# Editing a nanobody against an archaeal helical domain

A helical surface that sets acidic side chains beside basic ones and a hydrophobic patch poses a mixed chemical problem. A binder has to cover the nonpolar part without burying unpaired charges or crowding like charges together. The target here was an RNA polymerase alpha subunit C-terminal domain-containing protein from a Candidatus Bathyarchaeota archaeon, and the binder was a nanobody. Every structure and binding effect described here was predicted by computation rather than measured.

Target sequence: MERFLPVLSMIQIRLREILTRNEGYMSSWDLMKIRGVGEDLIRLAHEAYPQLSLVEHKILFQSLREAGLGIRFRAIKIQDGMLKEEDKIYFRSVHEALEEICEKIETGEYYRALLDIAEKKKHKPSK

Starting nanobody: QVQLQESGGGLVQAGGSLRLSCTTSGFTFSSYRTSWFRQAPGEEREFVGAIGPKGDLIDYADSVKGRFTISRDNAKNTFYLQMNSLKTEDTAVYYCAAMRFNLGLGSTIIYYWGQGTQVTVSS

Folding the sequences together gives this model.
Amino acid sequence: MERFLPVLSMIQIRLREILTRNEGYMSSWDLMKIRGVGEDLIRLAHEAYPQLSLVEHKILFQSLREAGLGIRFRAIKIQDGMLKEEDKIYFRSVHEALEEICEKIETGEYYRALLDIAEKKKHKPSK
Amino acid sequence: QVQLQESGGGLVQAGGSLRLSCTTSGFTFSSYRTSWFRQAPGEEREFVGAIGPKGDLIDYADSVKGRFTISRDNAKNTFYLQMNSLKTEDTAVYYCAAMRFNLGLGSTIIYYWGQGTQVTVSS
Repeated sequence: MERFLPVLSMIQIRLREILTRNEGYMSSWDLMKIRGVGEDLIRLAHEAYPQLSLVEHKILFQSLREAGLGIRFRAIKIQDGMLKEEDKIYFRSVHEALEEICEKIETGEYYRALLDIAEKKKHKPSK
Repeated sequence: QVQLQESGGGLVQAGGSLRLSCTTSGFTFSSYRTSWFRQAPGEEREFVGAIGPKGDLIDYADSVKGRFTISRDNAKNTFYLQMNSLKTEDTAVYYCAAMRFNLGLGSTIIYYWGQGTQVTVSS
């Protein structure tokens, strides 16, 4: 997972920068950039998924793909102008979730959490 | 069990100030973006402002910008709305909310809502 951290971090930082630039006003160019963020996230997830061995890591990257799809679909529907409050909330919340994921990858939390799950599984009787 | 409880509402004269607090429990507060909404009778719920989990990325509605200030104290699981230069148009029930994007299958925004507190601004 750490291998993909630099690209994932760049994607979330780009989203943050777009969201802070004009206090919620979005030009057609800004909306095209947000669509690009969604597409980059889908591509990253697609590249990473077959290289991941742990099921929980595969699930995480499938969820990143879904977030990328959601970002793209929402950006396509928004007209340029002031973002509706629900759209600001959506993009801010997605950005903050991506930021948290980057932090957990960097600190190894996803690996430690998966070890804890594996330890619980080992305590179950075998067949 | 998730709980959000507003306090600090009341009656105030135009030009006055109030400070709302939202005390939370039952979830990891430091992982949630927090926000204030308000609703006047007969109107849709209106966004007031929001603050990120780390106390950054602060947003305000244009109608309150420069007059209202959002802050949070993660050690106390509490966030605040300082309302200055109040106008009669600010009269509403104020709701606190906590929200997080759920990256699991079905990728949605989770919202937890408070019960609301009345703010009345008299002329």

Numbering runs sequentially along each chain and follows no antibody scheme. Residues belong to the binder unless marked as the target's. Each mutant was built on and compared with the reference, meaning the best design up to that point.

1. F101L and Y111K changed CDR3, where F101 lay against target A67, Y90, S93, V94 and A97, and Y111 grazed target I89. The pair was predicted to make a better binder, and this mutant became the reference. L101 kept target S93, V94 and A97, while K111 had no lasting partner. The reduced contacts did not explain the gain.

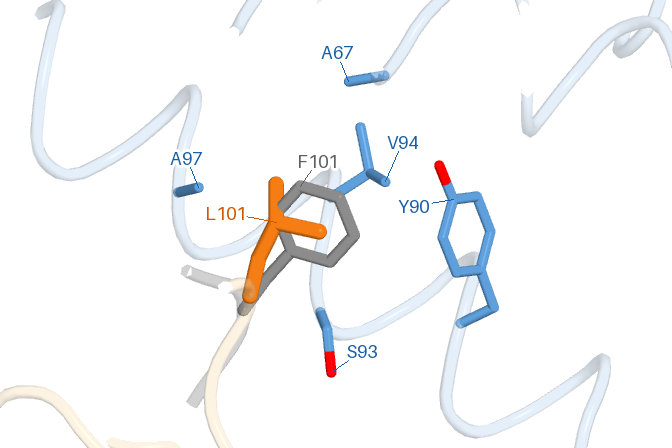
F101L beside target A67, Y90, S93, V94 and A97, with the old side chain gray, the new one orange and target residues blue. The close-ups each come from a single predicted structure, whose polar contacts are dashed; the description keeps to bonds found in a majority of the models.

2. L57D and L101W replaced a CDR2 leucine resting on target R92 and H95 and a CDR3 leucine on target S93, V94 and A97. Predicted binding worsened sharply, and the reference stayed. No reliable pose emerged. Burying a carboxylate or accommodating the large indole could each have been costly.

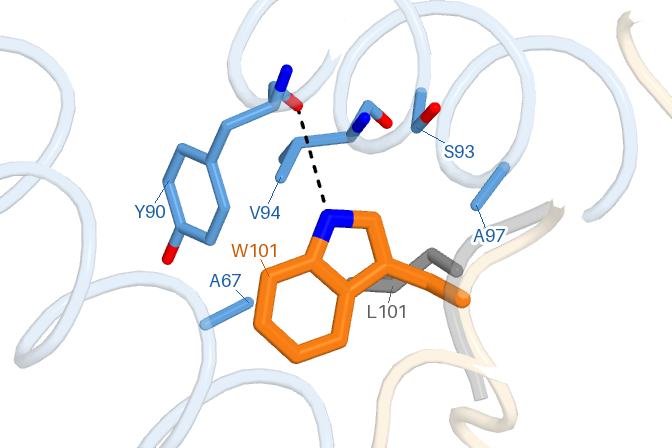
L101W among target A67, Y90, S93, V94 and A97.

3. D56N and S107T altered an aspartate that paired with target R16 near target E99, and a serine that brushed target E66 and Y90. Against the reference, the mutant lost heavily on predicted affinity. It could not be placed with confidence. The neutral amide would have forfeited the salt bridge, although threonine's added methyl may also have mattered.

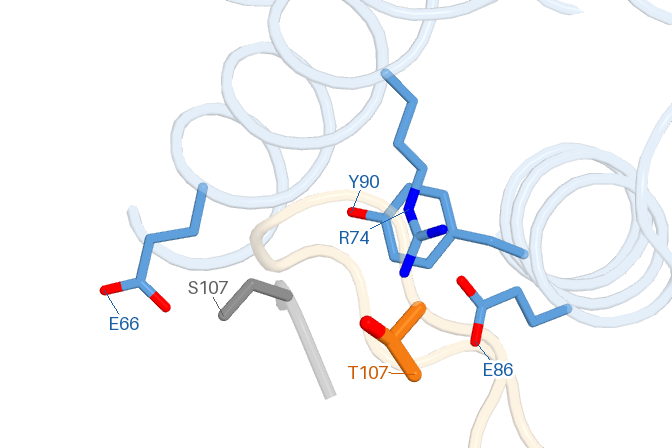
S107T laid onto the reference pose, near target E66, R74, E86 and Y90.

4. R33W and G106V came next. R33, in CDR1, lay against target R92 and formed a salt bridge with target E96, while G106 made a backbone hydrogen bond to target E66. The edits were predicted to leave a far poorer binder, and its position was uncertain. Tryptophan may have been too bulky, or valine may have distorted a turn that relied on glycine's flexibility.

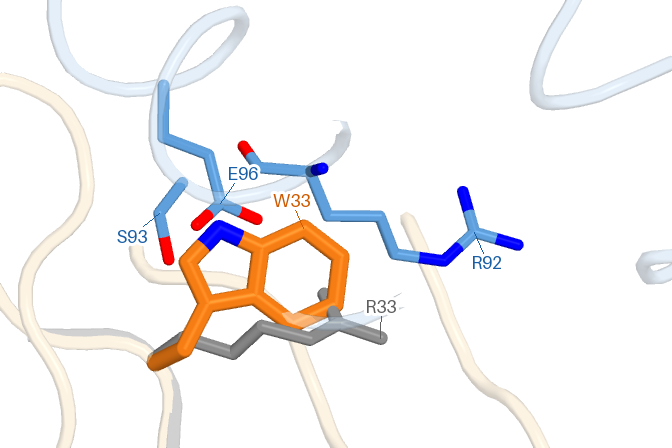
R33W laid onto the reference pose, beside target R92, S93 and E96.

5. R33E and S107V reversed the charge next to target R92 and E96 and branched the side chain skimming target E66 and Y90. Computed binding fell steeply, with no dependable pose. Glutamate might simply have exchanged repulsion from target R92 for repulsion from target E96, but its effect could not be separated from valine's.

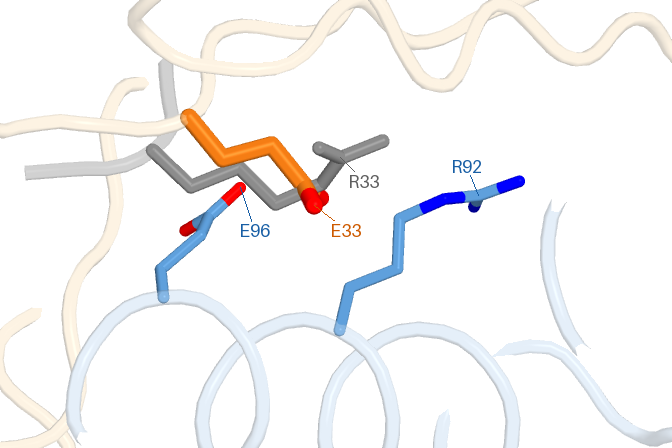
R33E with target R92 and E96.

6. D59L and L103D replaced the salt-bridge partner of target R92 and a leucine with a backbone hydrogen bond to target S63. The mutant trailed the reference badly on predicted affinity, and no convincing complex formed. One edit removed a paired charge and the other put a charge near nonpolar surface, so either was a plausible cause.

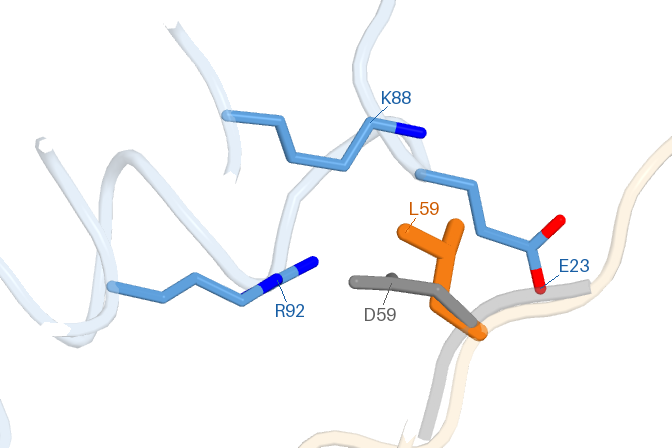
D59L laid onto the reference pose, near target E23, K88 and R92.

7. S31E and L103F changed a CDR1 serine in light contact with target E100 and the leucine bonded to target S63. The prediction was a much weaker binder, without a trustworthy pose. Repulsion between the new glutamate and target E100 was one possibility, and crowding by the phenyl ring was another.

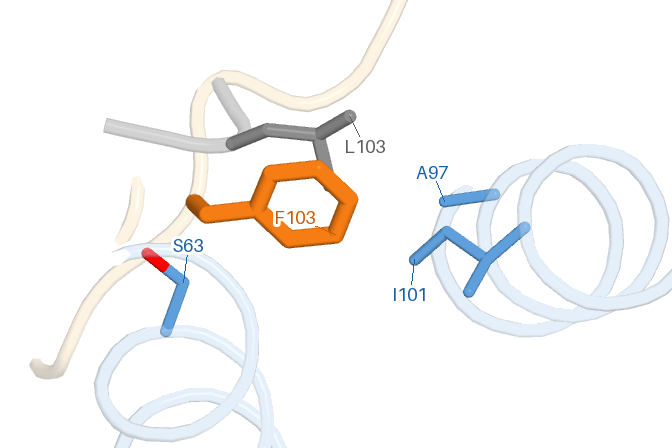
L103F beside target S63, A97 and I101.

8. R100K and S107M exchanged the CDR3 arginine paired with target E100 and the serine bordering target E66 and Y90. Modelled binding worsened, so neither edit was kept. K100 held the salt bridge but sat near the like charge of target K104. M107 spread over target S63, E66 and A67, while G106 lost its backbone bond to target E66. The added packing apparently did not repay these costs.

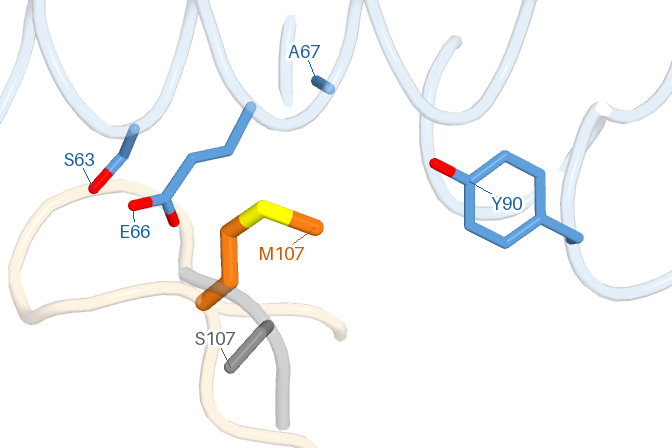
S107M with target S63, E66, A67 and Y90, the old binder laid onto the new pose.

9. R100Y and I109Y put tyrosines in place of the arginine bridging to target E100 and the isoleucine resting on target Y90. The mutant lost to the reference by a wide margin on predicted affinity. Its contacts could not be established, but a missing ion pair or a poorly accommodated ring could have been responsible.

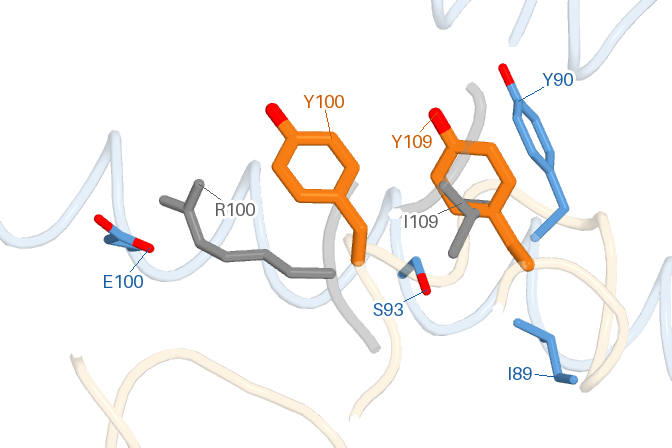
I109Y and R100Y laid onto the reference pose, with target I89, Y90, S93 and E100.

10. L57E and S107I changed the leucine against target R92 and H95 and the serine at the edge of target E66 and Y90. They were predicted to leave a far poorer binder, with no settled pose. Position 57 may have needed its nonpolar surface. Isoleucine also shared the beta branching of threonine and valine, which suggested that this shape fitted poorly at 107.

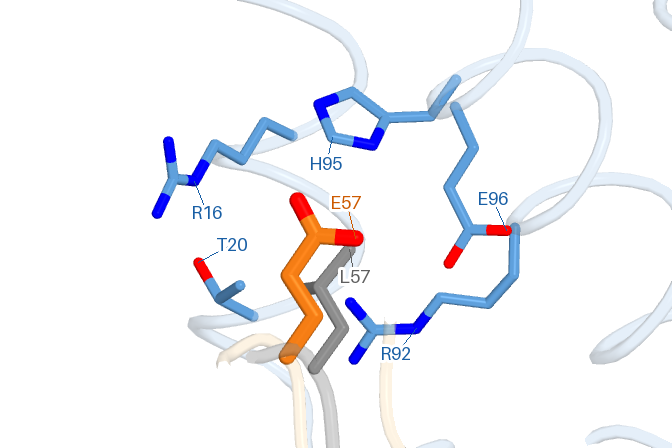
L57E among target R16, T20, R92, H95 and E96.

11. P53R and I109F replaced a CDR2 proline lying on target E96 and the isoleucine on target Y90. Predicted binding improved, and both edits entered the reference. R53 made a backbone hydrogen bond to target E96, lay along target E96 and E100, and formed salt bridges with target E99 and E103. F109 met target I89 and S93, and S31 gained a hydrogen bond to target E100. A long cation reaching into the acidic cluster was the likeliest benefit, though it was not tested alone.

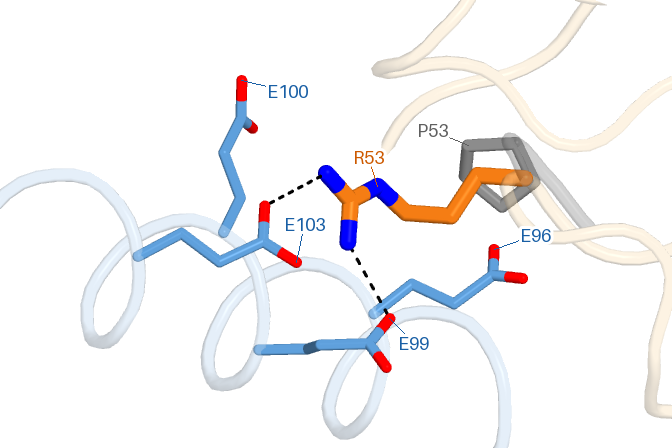
P53R with target E96, E99, E100 and E103.

12. R33T and L103F altered an arginine now left near the like charge of target R92 and a leucine now touching target A97. The mutant fell far behind the reference on computed affinity. T33 rested against target R92, and F103 reached target L60, S63, L64, A67, A97 and I101. Meanwhile D59 switched its salt bridge from target R92 to target K88. The larger ring may have shifted the binder, a reminder that broader contact need not mean better fit.

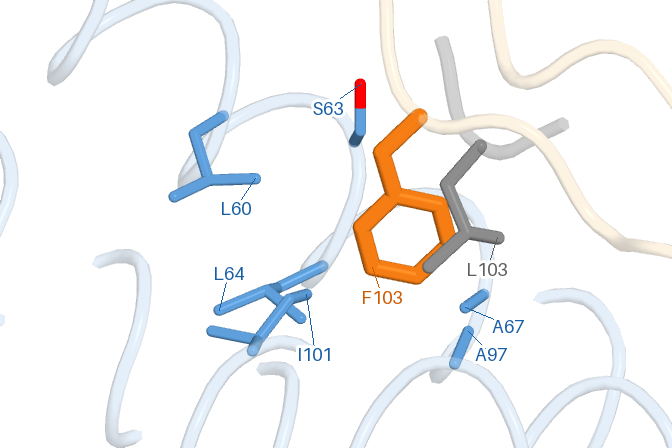
L103F among target L60, S63, L64, A67, A97 and I101.

13. G52L and R53S changed a glycine grazing target E96 and the arginine engaging target E96, E99, E100 and E103. A much poorer binder was predicted, and its placement was unresolved. Serine could not supply arginine's salt bridges, and leucine may have lacked room.

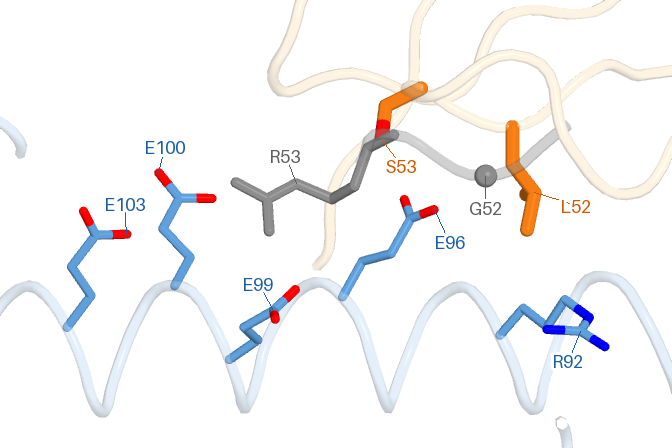
R53S and G52L beside target R92, E96, E99, E100 and E103.

14. R33G and L101Y removed the side chain near target R92 and enlarged the one on target S93 and V94. Modelled binding strengthened, making this mutant the reference. G33 only brushed target E96, while Y101 covered target A67, Y90, S93, V94 and A97. L57 gained a backbone hydrogen bond to target R92 and contact with target E96. Relief of charge repulsion and fuller coverage of the nonpolar patch may both have helped.

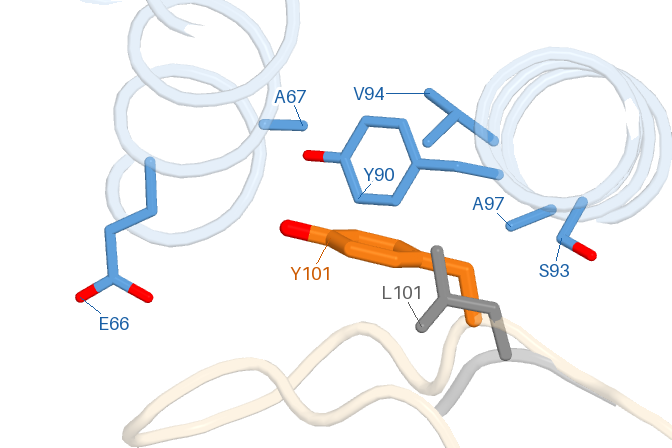
L101Y among target E66, A67, Y90, S93, V94 and A97.

15. S107A and F109I replaced a serine that by now made a backbone hydrogen bond to target E66 and the phenylalanine on target I89 and S93. The mutant won on predicted affinity and took over as the reference. A107 kept only light contact with target E66, and I109 returned to target Y90. Hydrogen bonds appeared from the G33 backbone to target E96 and from Y101 to the backbone of target A67, although K54 lost its salt bridge to target E99. The smaller side chains may have let the loops seat better.

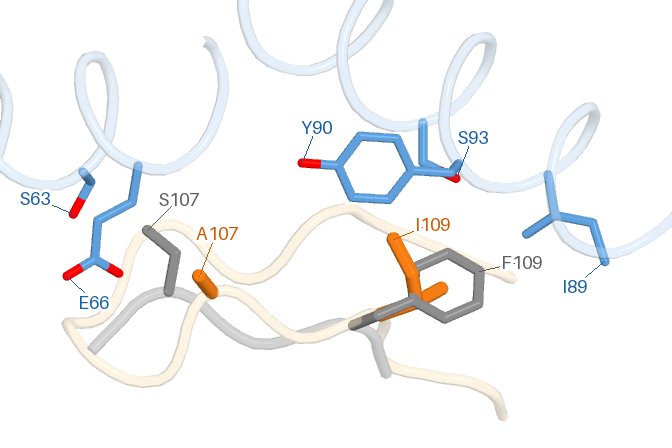
F109I and S107A with target S63, E66, I89, Y90 and S93.

16. I51W and G104A enlarged residues that scarcely met target R92 and S63, respectively. They were predicted to leave a far weaker binder, with no credible pose. Such faint contacts did not explain the loss. Tryptophan may have disturbed the nanobody's own packing, or alanine may have strained the CDR3 turn.

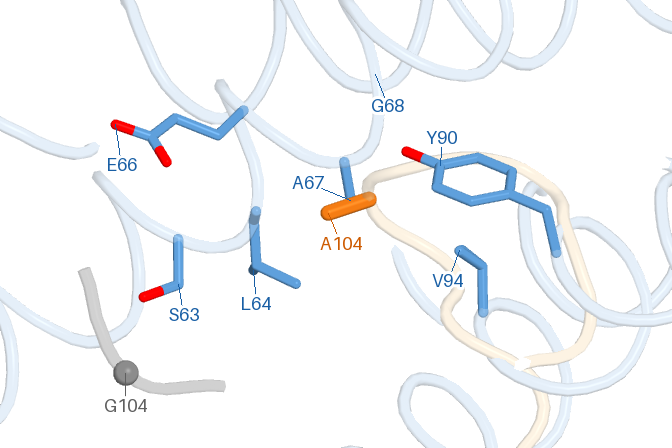
G104A laid onto the reference pose, near target S63, L64, E66, A67 and Y90.

17. L105D and I109L changed a leucine with no persistent target partner and the isoleucine on target Y90. Computed binding worsened, and the reference stood. D105 likewise found no partner, and L109 only skimmed target I89 and S93. The hydrogen bonds from G33 and Y101 disappeared, which may have outweighed the return of the K54 salt bridge to target E99.

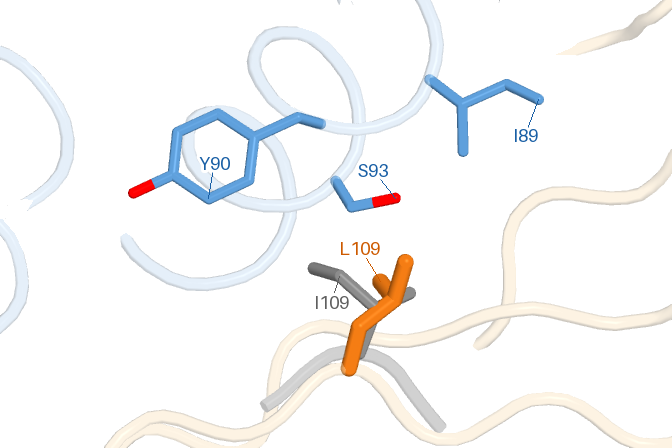
I109L beside target I89, Y90 and S93.

18. L57E and Y101F altered a leucine that lay on target R16 with a backbone bond to target R92, and the tyrosine that covered the nonpolar patch and bonded to target A67. The mutant lost heavily to the reference on predicted affinity. E57 paired with target R16 and hydrogen-bonded to target H95, but approached the like charge of target E96. F101 lost the hydroxyl's bond and its contact with target A97, and G33 lost its bond to target E96. Repulsion and lost hydrogen bonds probably outweighed the new pairings.

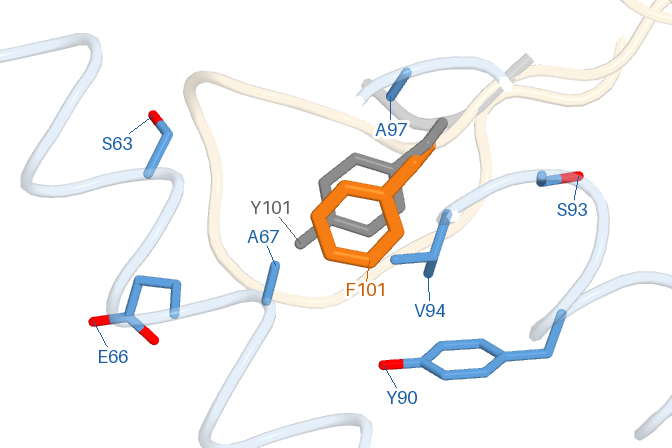
Y101F among target S63, E66, A67, Y90, S93, V94 and A97.

The best design overall was mutant 15, which had a confidently modelled interface and was predicted to bind far better than the start. It carried R33G, P53R, F101Y, S107A and Y111K, with position 109 back at isoleucine.

Final nanobody: QVQLQESGGGLVQAGGSLRLSCTTSGFTFSSYGTSWFRQAPGEEREFVGAIGRKGDLIDYADSVKGRFTISRDNAKNTFYLQMNSLKTEDTAVYYCAAMRYNLGLGATIIKYWGQGTQVTVSS

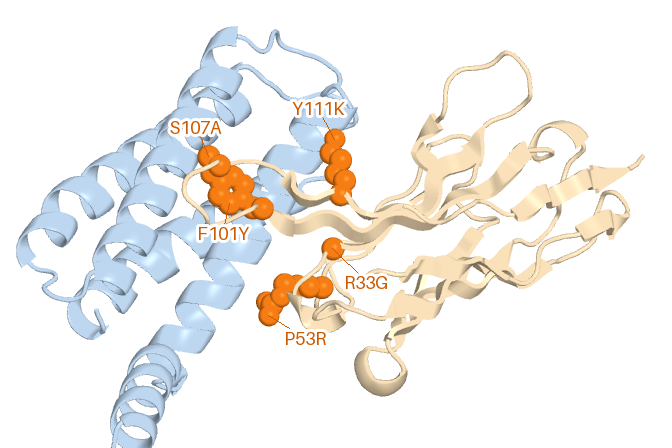
The whole final complex, with the target pale blue, the binder pale orange and side chains that differ from the start as orange spheres.

Because edits came in pairs, the preferences at single positions remained inferences. The predictions favored positive side chains facing the target's acidic cluster, with R53 at target E99 and E103, K54 at target E103 and R100 at target E100. Nearby, D56 answered target R16 with an opposite charge while L57 lay against it. Glycine at 33 offered a backbone bond to target E96 without setting a charge beside target R92.

On the nonpolar patch, the predictions favored tyrosine at 101 for its ring and its bond to target A67, leucine at 103 against target A97 and I101, and isoleucine at 109 on target Y90, together with a small residue at 107. They disfavored mutants carrying an acid at 57, aspartate or phenylalanine at 103, a branched or long side chain at 107, or a replacement for glycine at 52, 104 or 106.